# Fitting a nanobody to a putative archaeal adenylate kinase

The starting design is a 118-residue nanobody. Its target is a putative adenylate kinase, or possibly one domain of it, from a Candidatus Bathyarchaeota archaeon. Every structure and outcome here is computed, with no binding measurement behind it.

Target sequence: MHGVLKLRVIVITGTPGVGKTTISKALATKLRALYLSVGDLVKTENLILGVDVERQTLIADLKKLRERINSIIFSSSQDVIVDGHYASDVTSRNLVSYAFVLRRDPDDLKIKLKEKGFKELKILENVTSELLDVCLIDTVNNYGTELVNEIDVSFMTIDGVINEILTILKGKKTVKVENVDWLSKLEKNGRLGKLLNQIGKL

Starting nanobody: QVQLQESGGGLVQAGGSLRLSCAASAAVFRNFSVGWYRQAPGKERAAAAAAVIIPFAAAADSVKGRFTISRDNAKNTVYLQMNSLKPEDTAVYYCAAIYTRNSFSLYWGQGTQVTVSS

Here is the predicted structure of the unmutated complex.
Amino acid sequence: MHGVLKLRVIVITGTPGVGKTTISKALATKLRALYLSVGDLVKTENLILGVDVERQTLIADLKKLRERINSIIFSSSQDVIVDGHYASDVTSRNLVSYAFVLRRDPDDLKIKLKEKGFKELKILENVTSELLDVCLIDTVNNYGTELVNEIDVSFMTIDGVINEILTILKGKKTVKVENVDWLSKLEKNGRLGKLLNQIGKL
Amino acid sequence: QVQLQESGGGLVQAGGSLRLSCAASAAVFRNFSVGWYRQAPGKERAAAAAAVIIPFAAAADSVKGRFTISRDNAKNTVYLQMNSLKPEDTAVYYCAAIYTRNSFSLYWGQGTQVTVSS
């Protein structure tokens, strides 16, 4: 007997403020899965990323984080949900069953971040990152388009997002990458110029 | 330290071509996403200009098929190839870089003037 269940590793990523932590915890409860926060792991185990420019990036800290996540995955008796805006950099492609990149309309994201008390500079930086598809691009570069599911969560309920994810996990729906194009959408709606002008004043 | 330097701007006739370069420090190139934007005279800064995302080059409809982004990893340089130029492409073109780890930070270059004459 092989004795090994084929467990799933589900990456949930996205720009800070899109709601990935709320979705990841709710999904973990629904699936009886192990919830793993990349950000919490770094803090609780003091895994520091990077060095100054003169000393080069410290690859060993990123390597240690990846090794630690691999260890948690291999020792798990449950499906694992990995939550983090750079989760794709630290969760090896060959371990991942599904990756979800949550997207949120940049104006909606701005409102959500303001409600949470973020300072204006950080709000504009996060909004710019969403506008420029940064988390999507990083995830696709690491995993390829076939593994990645892009979900626009703008104006959706938590339950609605969870149901969309569950449908994809059951193989009843496939979601293409590049369904969301904020630059074109905001340009057509006449909202892009004002947003970029605010960003350019930084 | 983040350093971005644009070059390649100038005066060109309508229908012509121009290639802009954005030279970046090695630290920027490894850890940042780099793209191009423009600001026409008297206008707000517009992504309708060349909101270009490496490697999934998304572009506003006004420049699709005419502008292409590329990169040269050995030279730490990102290029904007502009073909079939029109007078409405006249603008200051900016290279922008965004840091993607732990926290997002946005940096702009100084800009390079592109003028397309009729």

Residues are numbered sequentially along each chain, without an antibody numbering scheme.

The nanobody sits on a largely helical surface. In its CDR3 loop, Ile98, Thr100 and Phe104 cover the target's Glu125 to Val134 stretch, Arg101 forms a salt bridge with target Asp89, and Asn102 makes a backbone hydrogen bond to target His85. CDR2 places Ile53 against target Ile137 and Phe56 against target Val140 and Thr145. Framework residues Tyr37, Glu44 and Trp108 add further contact.

Each mutant is built from the best design so far, the incumbent, and compared with it. Changes are named by nanobody position.

## R30V, S33D and L106F

Arg30 in CDR1 has no lasting contact, Ser33 grazes target Val134, and Leu106 in CDR3 brushes target Glu125, Thr128 and Ile199. What comes of valine, an acid and an aromatic ring at these sites?

Prediction: The mutant ranks worse and has no reliable pose. Aspartate may suit the nonpolar Val134 poorly, but the three effects cannot be separated.

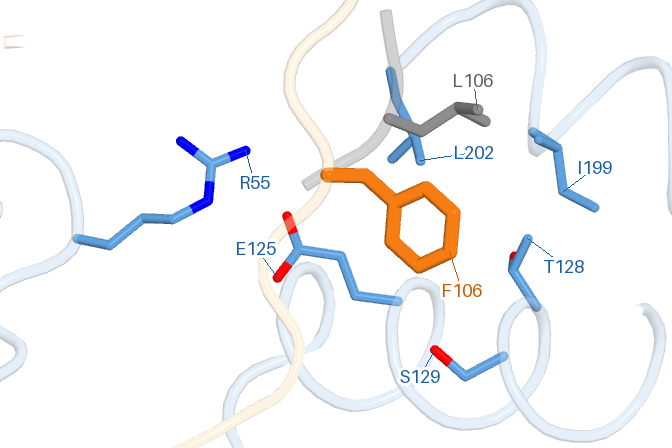
L106F near target Glu125, Thr128 and Ile199, with the old side chain gray, the new one orange and target residues blue. Only one of the repeated predictions is pictured each time, with dashes for its possible hydrogen bonds; the description keeps to bonds found in a majority of the models.

## N31T, S105G and L106S

Asn31 holds no contact, while Ser105 and Leu106 both skim target Glu125. How does the loop respond to smaller residues?

Prediction: Computed binding goes down, and the placement becomes uncertain. Glycine and serine may leave CDR3 too flexible and too short of nonpolar surface.

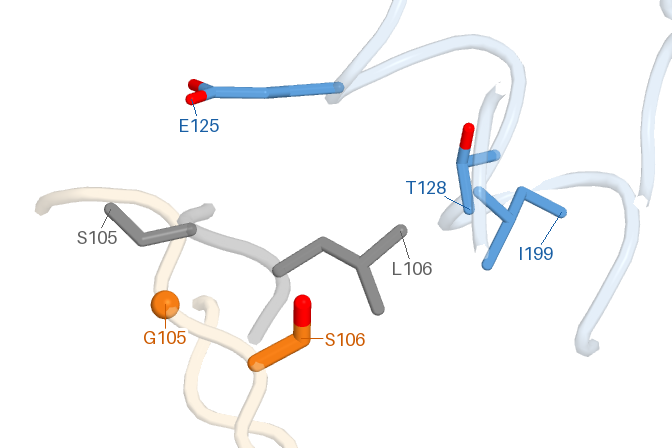
L106S and S105G with target Glu125, Thr128 and Ile199.

## A51V, F104D and L106R

Ala51 just reaches target Leu183, and Phe104 lies against target Glu125, Asn126 and Ser129. What happens when Ala51 grows and both Phe104 and Leu106 give way to charges?

Prediction: The mutant scores far below the incumbent, with no trustworthy pose. Aspartate would face the acidic Glu125, and both new charges may be costly to shield from water.

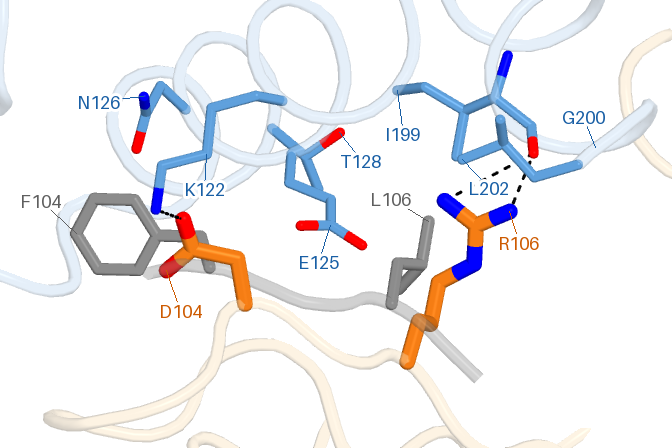
F104D and L106R with target Lys122, Glu125, Asn126 and Thr128.

## R101G, F104I and S105T

Arg101 pairs with target Asp89, while Phe104 and Ser105 adjoin target Glu125. How does a glycine plus two branched side chains compare?

Prediction: It ranks about the same, so the starting design stays. In a shifted pose, Gly101 makes a backbone hydrogen bond to target His85, Ile104 meets target Pro16, His85 and Ser129, and Thr105 hydrogen-bonds to target Thr57 and Lys122. These gains may offset the lost salt bridge.

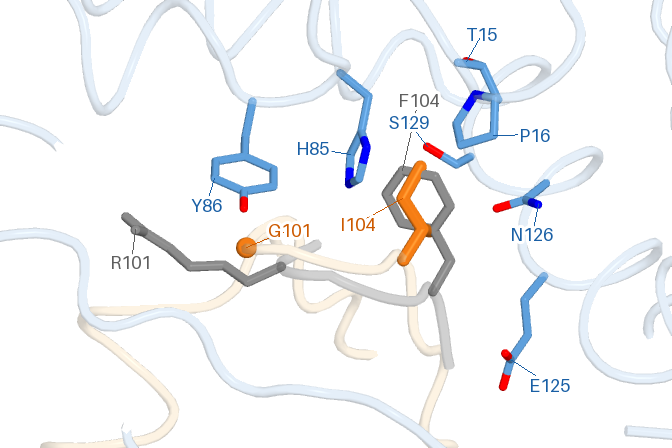
F104I and R101G with target Pro16, His85, Tyr86 and Ser129.

## A27W, I98N and S105Y

Ala27 has no regular partner, Ser105 is marginal, and Ile98 rests on target Thr128, Ser129 and Val134. What do two aromatic rings and a polar amide bring?

Prediction: The mutant underperforms in silico and lacks a dependable pose. Asparagine plausibly covers Val134 less well than isoleucine, though the rings could also interfere.

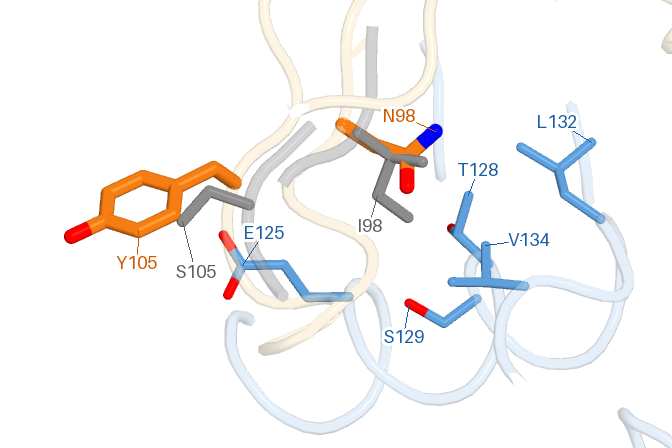
I98N and S105Y, overlaid on the earlier pose, with target Glu125, Thr128, Ser129 and Val134.

## A27Y, I98T and S105N

The same sites change, with Ile98 again the main contact. Threonine shares its branched shape but carries a hydroxyl. Does that matter?

Prediction: By the model, this mutant is less likely to bind, and its position is unresolved. Branching alone may not replace isoleucine's nonpolar bulk.

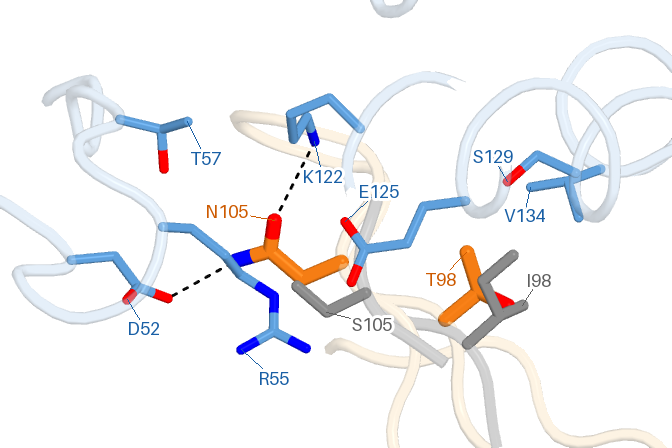
S105N and I98T with target Arg55, Glu125, Ser129 and Val134.

## I53L, S105A and L106D

Ile53 leans on target Ile137, and Ser105 and Leu106 lie beside target Glu125. What follows from two modest swaps and an added acid?

Prediction: Computed binding goes down sharply, and no clear pose emerges. Repulsion between Asp106 and Glu125 is a reasonable suspect, although arginine at 106 also accompanies a large drop.

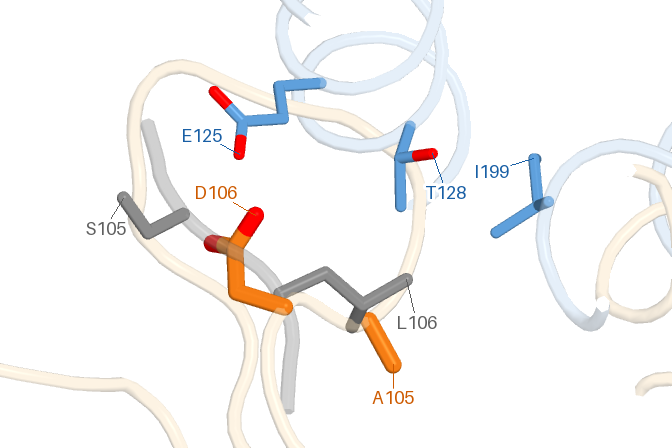
L106D and S105A, overlaid on the earlier pose, with target Glu125, Thr128 and Ile199.

## I53D, I98S and S105V

Ile53 and Ile98 cover target Ile137 and Val134, respectively. How does the design fare when both turn polar and the lightly engaged Ser105 turns nonpolar?

Prediction: It ranks worse, without a credible placement. Losing both hydrophobic contacts probably removes much of the reason to settle on this patch.

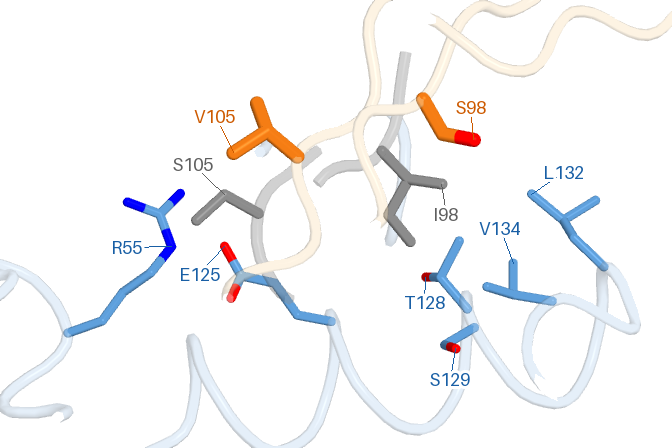
I98S and S105V with target Glu125, Thr128, Ser129 and Val134.

## P55Y, F56H and N102S

Pro55 has no stable contact, Phe56 covers target Val140 and Thr145, and Asn102 bonds through its backbone to target His85. Where do tyrosine, histidine and serine lead?

Prediction: The mutant scores below the incumbent, and its pose is doubtful. Histidine, smaller and more polar than phenylalanine, may be a poorer match for Val140.

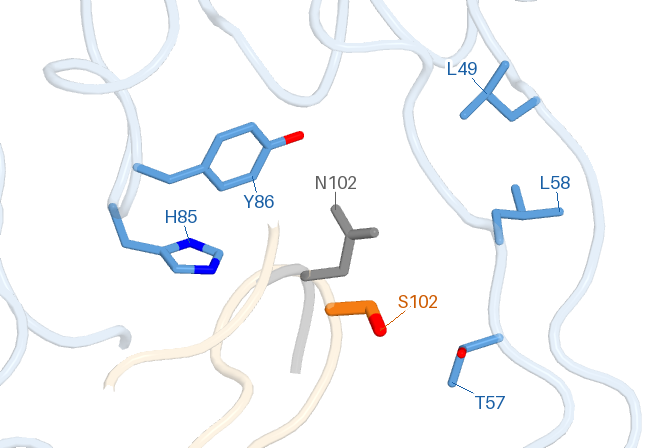
N102S with target Thr57, Leu58, His85 and Tyr86.

## I53Y, S105D and L106V

Ile53 contacts target Ile137, while Ser105 and Leu106 graze target Glu125. What is the effect of a ring, an acid and a shorter hydrophobe?

Prediction: This combination underperforms in silico, with no settled pose. Asp105 may repel Glu125, or tyrosine may fit badly against Ile137. Valine's own effect remains unknown.

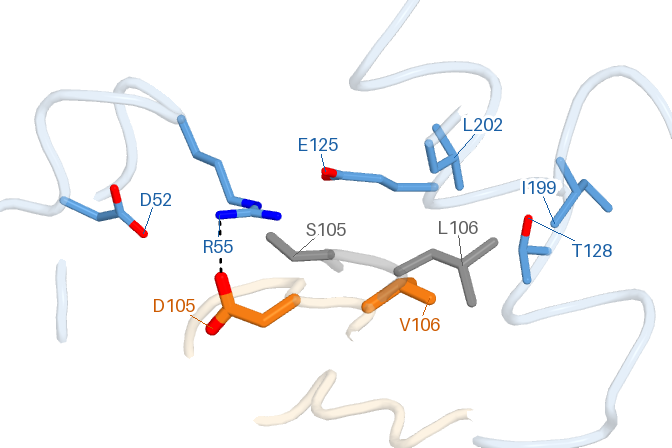
L106V and S105D with target Arg55, Glu125, Thr128 and Ile199.

## I54L, N102S and L106R

Ile54 has no persistent contact, Asn102 bonds to target His85, and Leu106 skims target Thr128 and Ile199. How does arginine at 106 fare in this company?

Prediction: The mutant ranks far worse and cannot be placed reliably. Every large drop so far includes a charge at 106, which suggests that the site prefers a neutral residue.

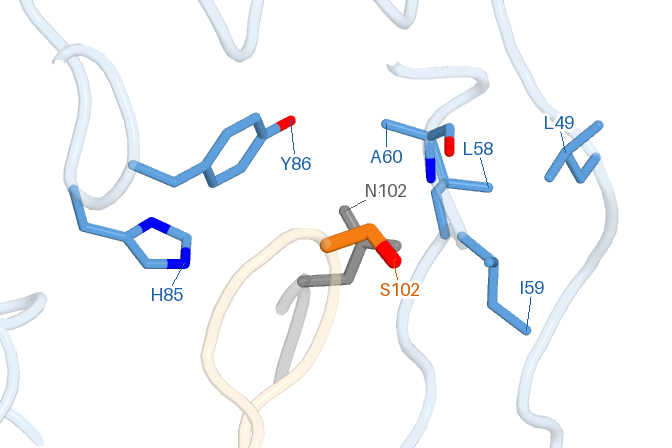
N102S with target Leu58, Ile59, His85 and Tyr86.

## N102L, S103G and F104E

Asn102 engages target His85, Ser103 has no fixed partner, and Phe104 covers target Glu125, Asn126 and Ser129. What does rewriting this stretch do?

Prediction: Binding is less likely, by the model, and the pose is uncertain. Like aspartate earlier, glutamate at 104 would replace a hydrophobic contact with negative charge near Glu125.

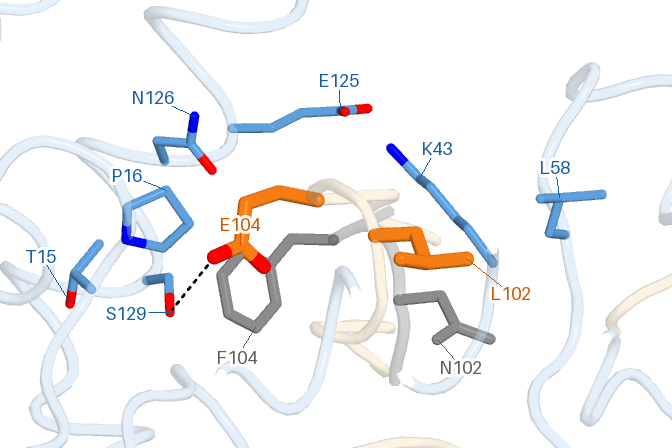
F104E and N102L with target Pro16, Glu125, Asn126 and Ser129.

## P55W, T100A and R101I

Pro55 makes no regular contact, Thr100 touches target Val134, and Arg101 pairs with target Asp89. How does a more hydrophobic set compare?

Prediction: It scores level with the incumbent, which stays. The pose moves, bringing Trp55 onto target Leu132, Val134 and Ile137 and Ile101 onto target Leu58, while Ala100 makes a backbone hydrogen bond to target His85. New nonpolar contact may balance the missing salt bridge.

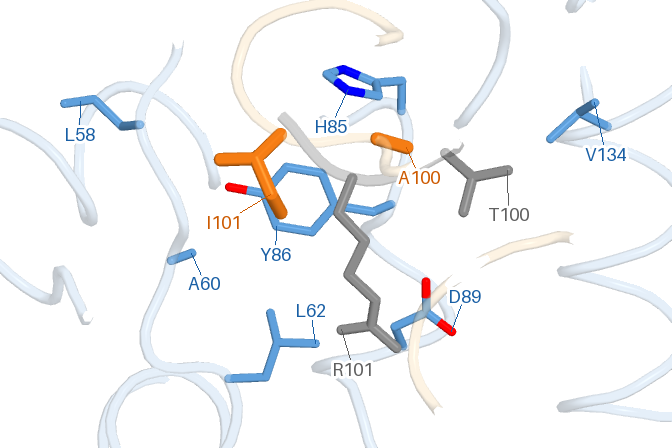
R101I and T100A with target Leu58, His85, Asp89 and Val134.

## I54G, F56Y and N102G

Ile54 is unengaged, Phe56 rests on target Val140 and Thr145, and Asn102 bonds to target His85. What do two glycines and an added hydroxyl do?

Prediction: Computed binding is essentially unchanged, and the incumbent remains. Tyr56 keeps the ring's contacts, Gly54 stays unengaged, and Gly102 keeps the backbone bond, so that bond apparently needs no side chain at 102.

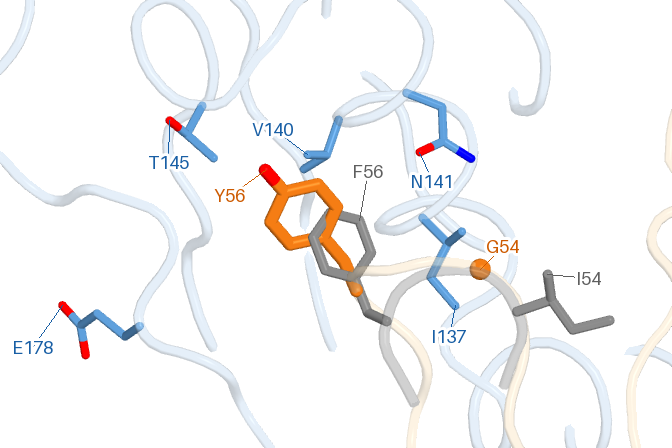
F56Y and I54G with target Ile137, Val140 and Thr145.

## A58R, F104I and S105T

Ala58 in CDR2 has no lasting partner, and Phe104 and Ser105 adjoin target Glu125. What happens when the isoleucine and threonine pair returns, now with Arg101 intact and an arginine at 58?

Prediction: The mutant outperforms the starting design in silico and becomes the incumbent. Arg58 forms salt bridges with target Asp133 and Asp181 and hydrogen-bonds to the backbone of target Val180, despite lying near target Arg103. Ile104 keeps phenylalanine's partners and adds target Pro16 and His85, while Thr105 reaches target Arg55. Charge pairing and broader contact probably both help.

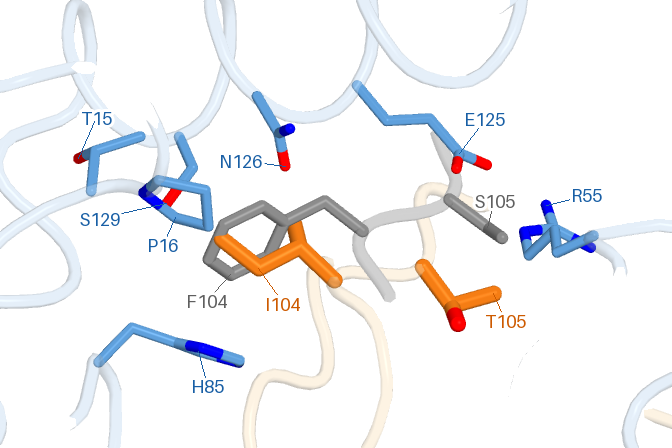
F104I and S105T with target Pro16, Arg55, His85 and Glu125.

## I98M, R101G and L106F

In the new incumbent, Ile98 contacts target Thr128, Ser129, Leu132 and Val134, and Arg101 meets target Leu62 and Asp89. Leu106 touches target Glu125, Thr128 and Leu202, with a backbone bond to Glu125. How do a flexible chain, a glycine and a ring serve?

Prediction: The mutant falls far below the incumbent in score. The pose shifts, leaving Met98 with only Ser129 and Phe106 with only Thr128. Gly101 bonds to target His85, but the Asp89 salt bridge is gone. R101G appeared earlier without a net loss, so poorer fit at 98 and 106 likely contributes.

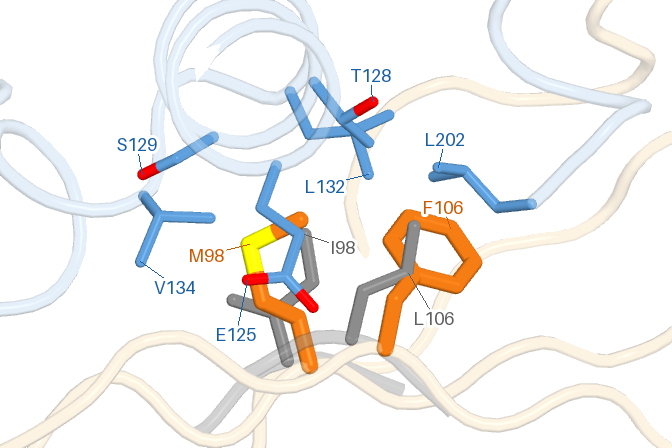
L106F and I98M with target Thr128, Ser129, Leu132 and Val134.

## T100N, N102G and L106V

Thr100 now touches target Val134 and hydrogen-bonds to target Asp138 and His85. Asn102 meets target Ile59 and His85, and Leu106 holds target Glu125, Thr128 and Leu202. What comes of an amide at 100 and smaller residues at the other two?

Prediction: Computed binding goes up, and all three changes are carried forward. Asn100 and Val106 keep their predecessors' contacts, and Gly102 keeps the His85 bond. Elsewhere, Val52 gains target Leu132 and Ser103 hydrogen-bonds to target Lys122. The loop may settle more comfortably, but the contacts do not clearly explain the gain.

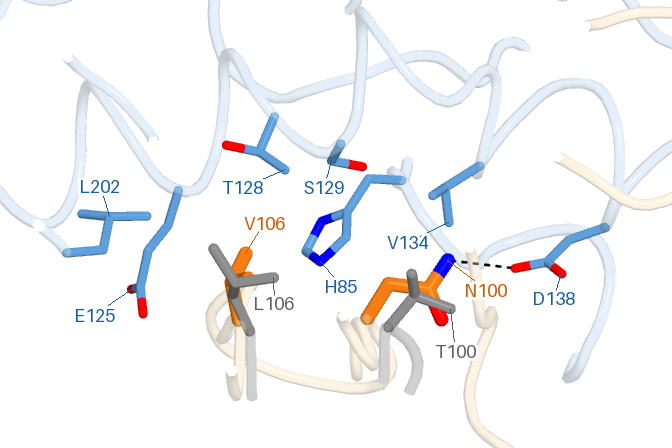
T100N and L106V with target His85, Glu125, Val134 and Asp138.

## I54P, R58H and S103E

Ile54 now touches target Asp133 and Ile137. Arg58 pairs with target Asp133 but sits near target Arg103, and the nanobody's Ser103 hydrogen-bonds to target Lys122. How do proline, histidine and glutamate compare?

Prediction: The mutant ranks better and takes over as incumbent. Glu103 forms a salt bridge with Lys122. His58 hydrogen-bonds to Asp133 and the backbone of target Val180, without the like-charge encounter with Arg103. Pro54 makes no lasting contact. Better charge matching is a plausible cause, though no single change can take the credit.

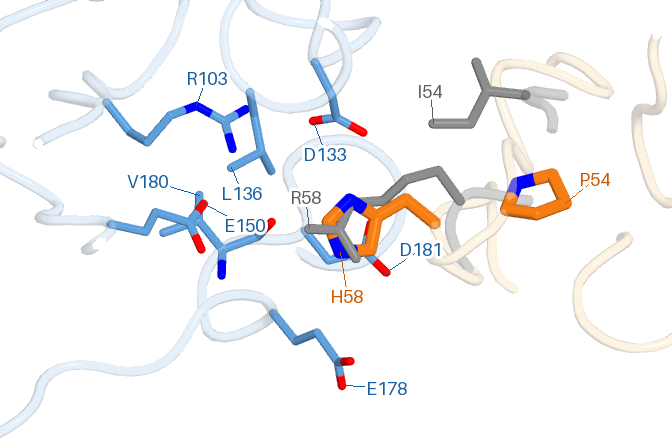
R58H and I54P with target Arg103, Asp133, Val180 and Asp181.

## The resulting design

This last mutant is the overall best. It carries I54P, A58H, T100N, N102G, S103E, F104I, S105T and L106V, ranks far better than the start, and has a confidently predicted interface.

Final nanobody: QVQLQESGGGLVQAGGSLRLSCAASAAVFRNFSVGWYRQAPGKERAAAAAAVIPPFAHAADSVKGRFTISRDNAKNTVYLQMNSLKPEDTAVYYCAAIYNRGEITVYWGQGTQVTVSS

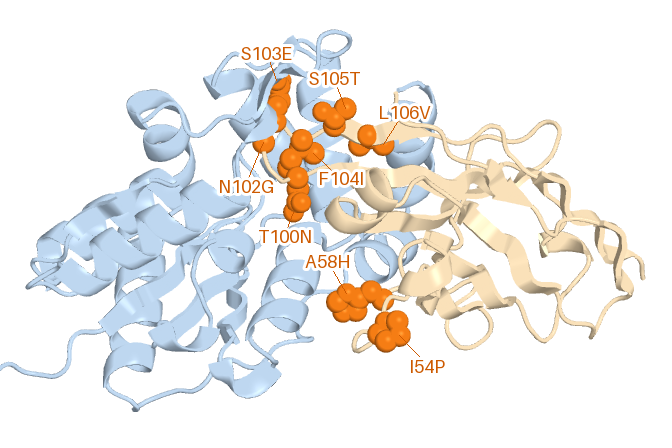
The whole final complex, with the target pale blue, the nanobody pale orange and side chains that differ from the start as orange spheres.

## What this target wants from a binder

The predictions favor hydrophobic cover for the target's Val134, Ile137 and Val140, supplied by Ile98, Ile53 and an aromatic ring at 56. Every mutant replacing either isoleucine ranks lower, although other changes always come along.

In CDR3, they favor compact, branched residues at 104 to 106: isoleucine toward target Pro16 and His85, threonine toward target Arg55, and valine against target Glu125 and Thr128. Asn100 and Gly102 make backbone hydrogen bonds to target His85.

Charged and polar groups do best in the models where the target offers a partner. Arg101 pairs with target Asp89 and Asp138, and Glu103 with target Lys122. Position 58 suits a hydrogen-bond donor for target Asp133 and Val180, perhaps best without a full positive charge.

The predictions argue against polar residues at 53 and 98, acids at 104 or 105 beside target Glu125, and phenylalanine or either charge at 106.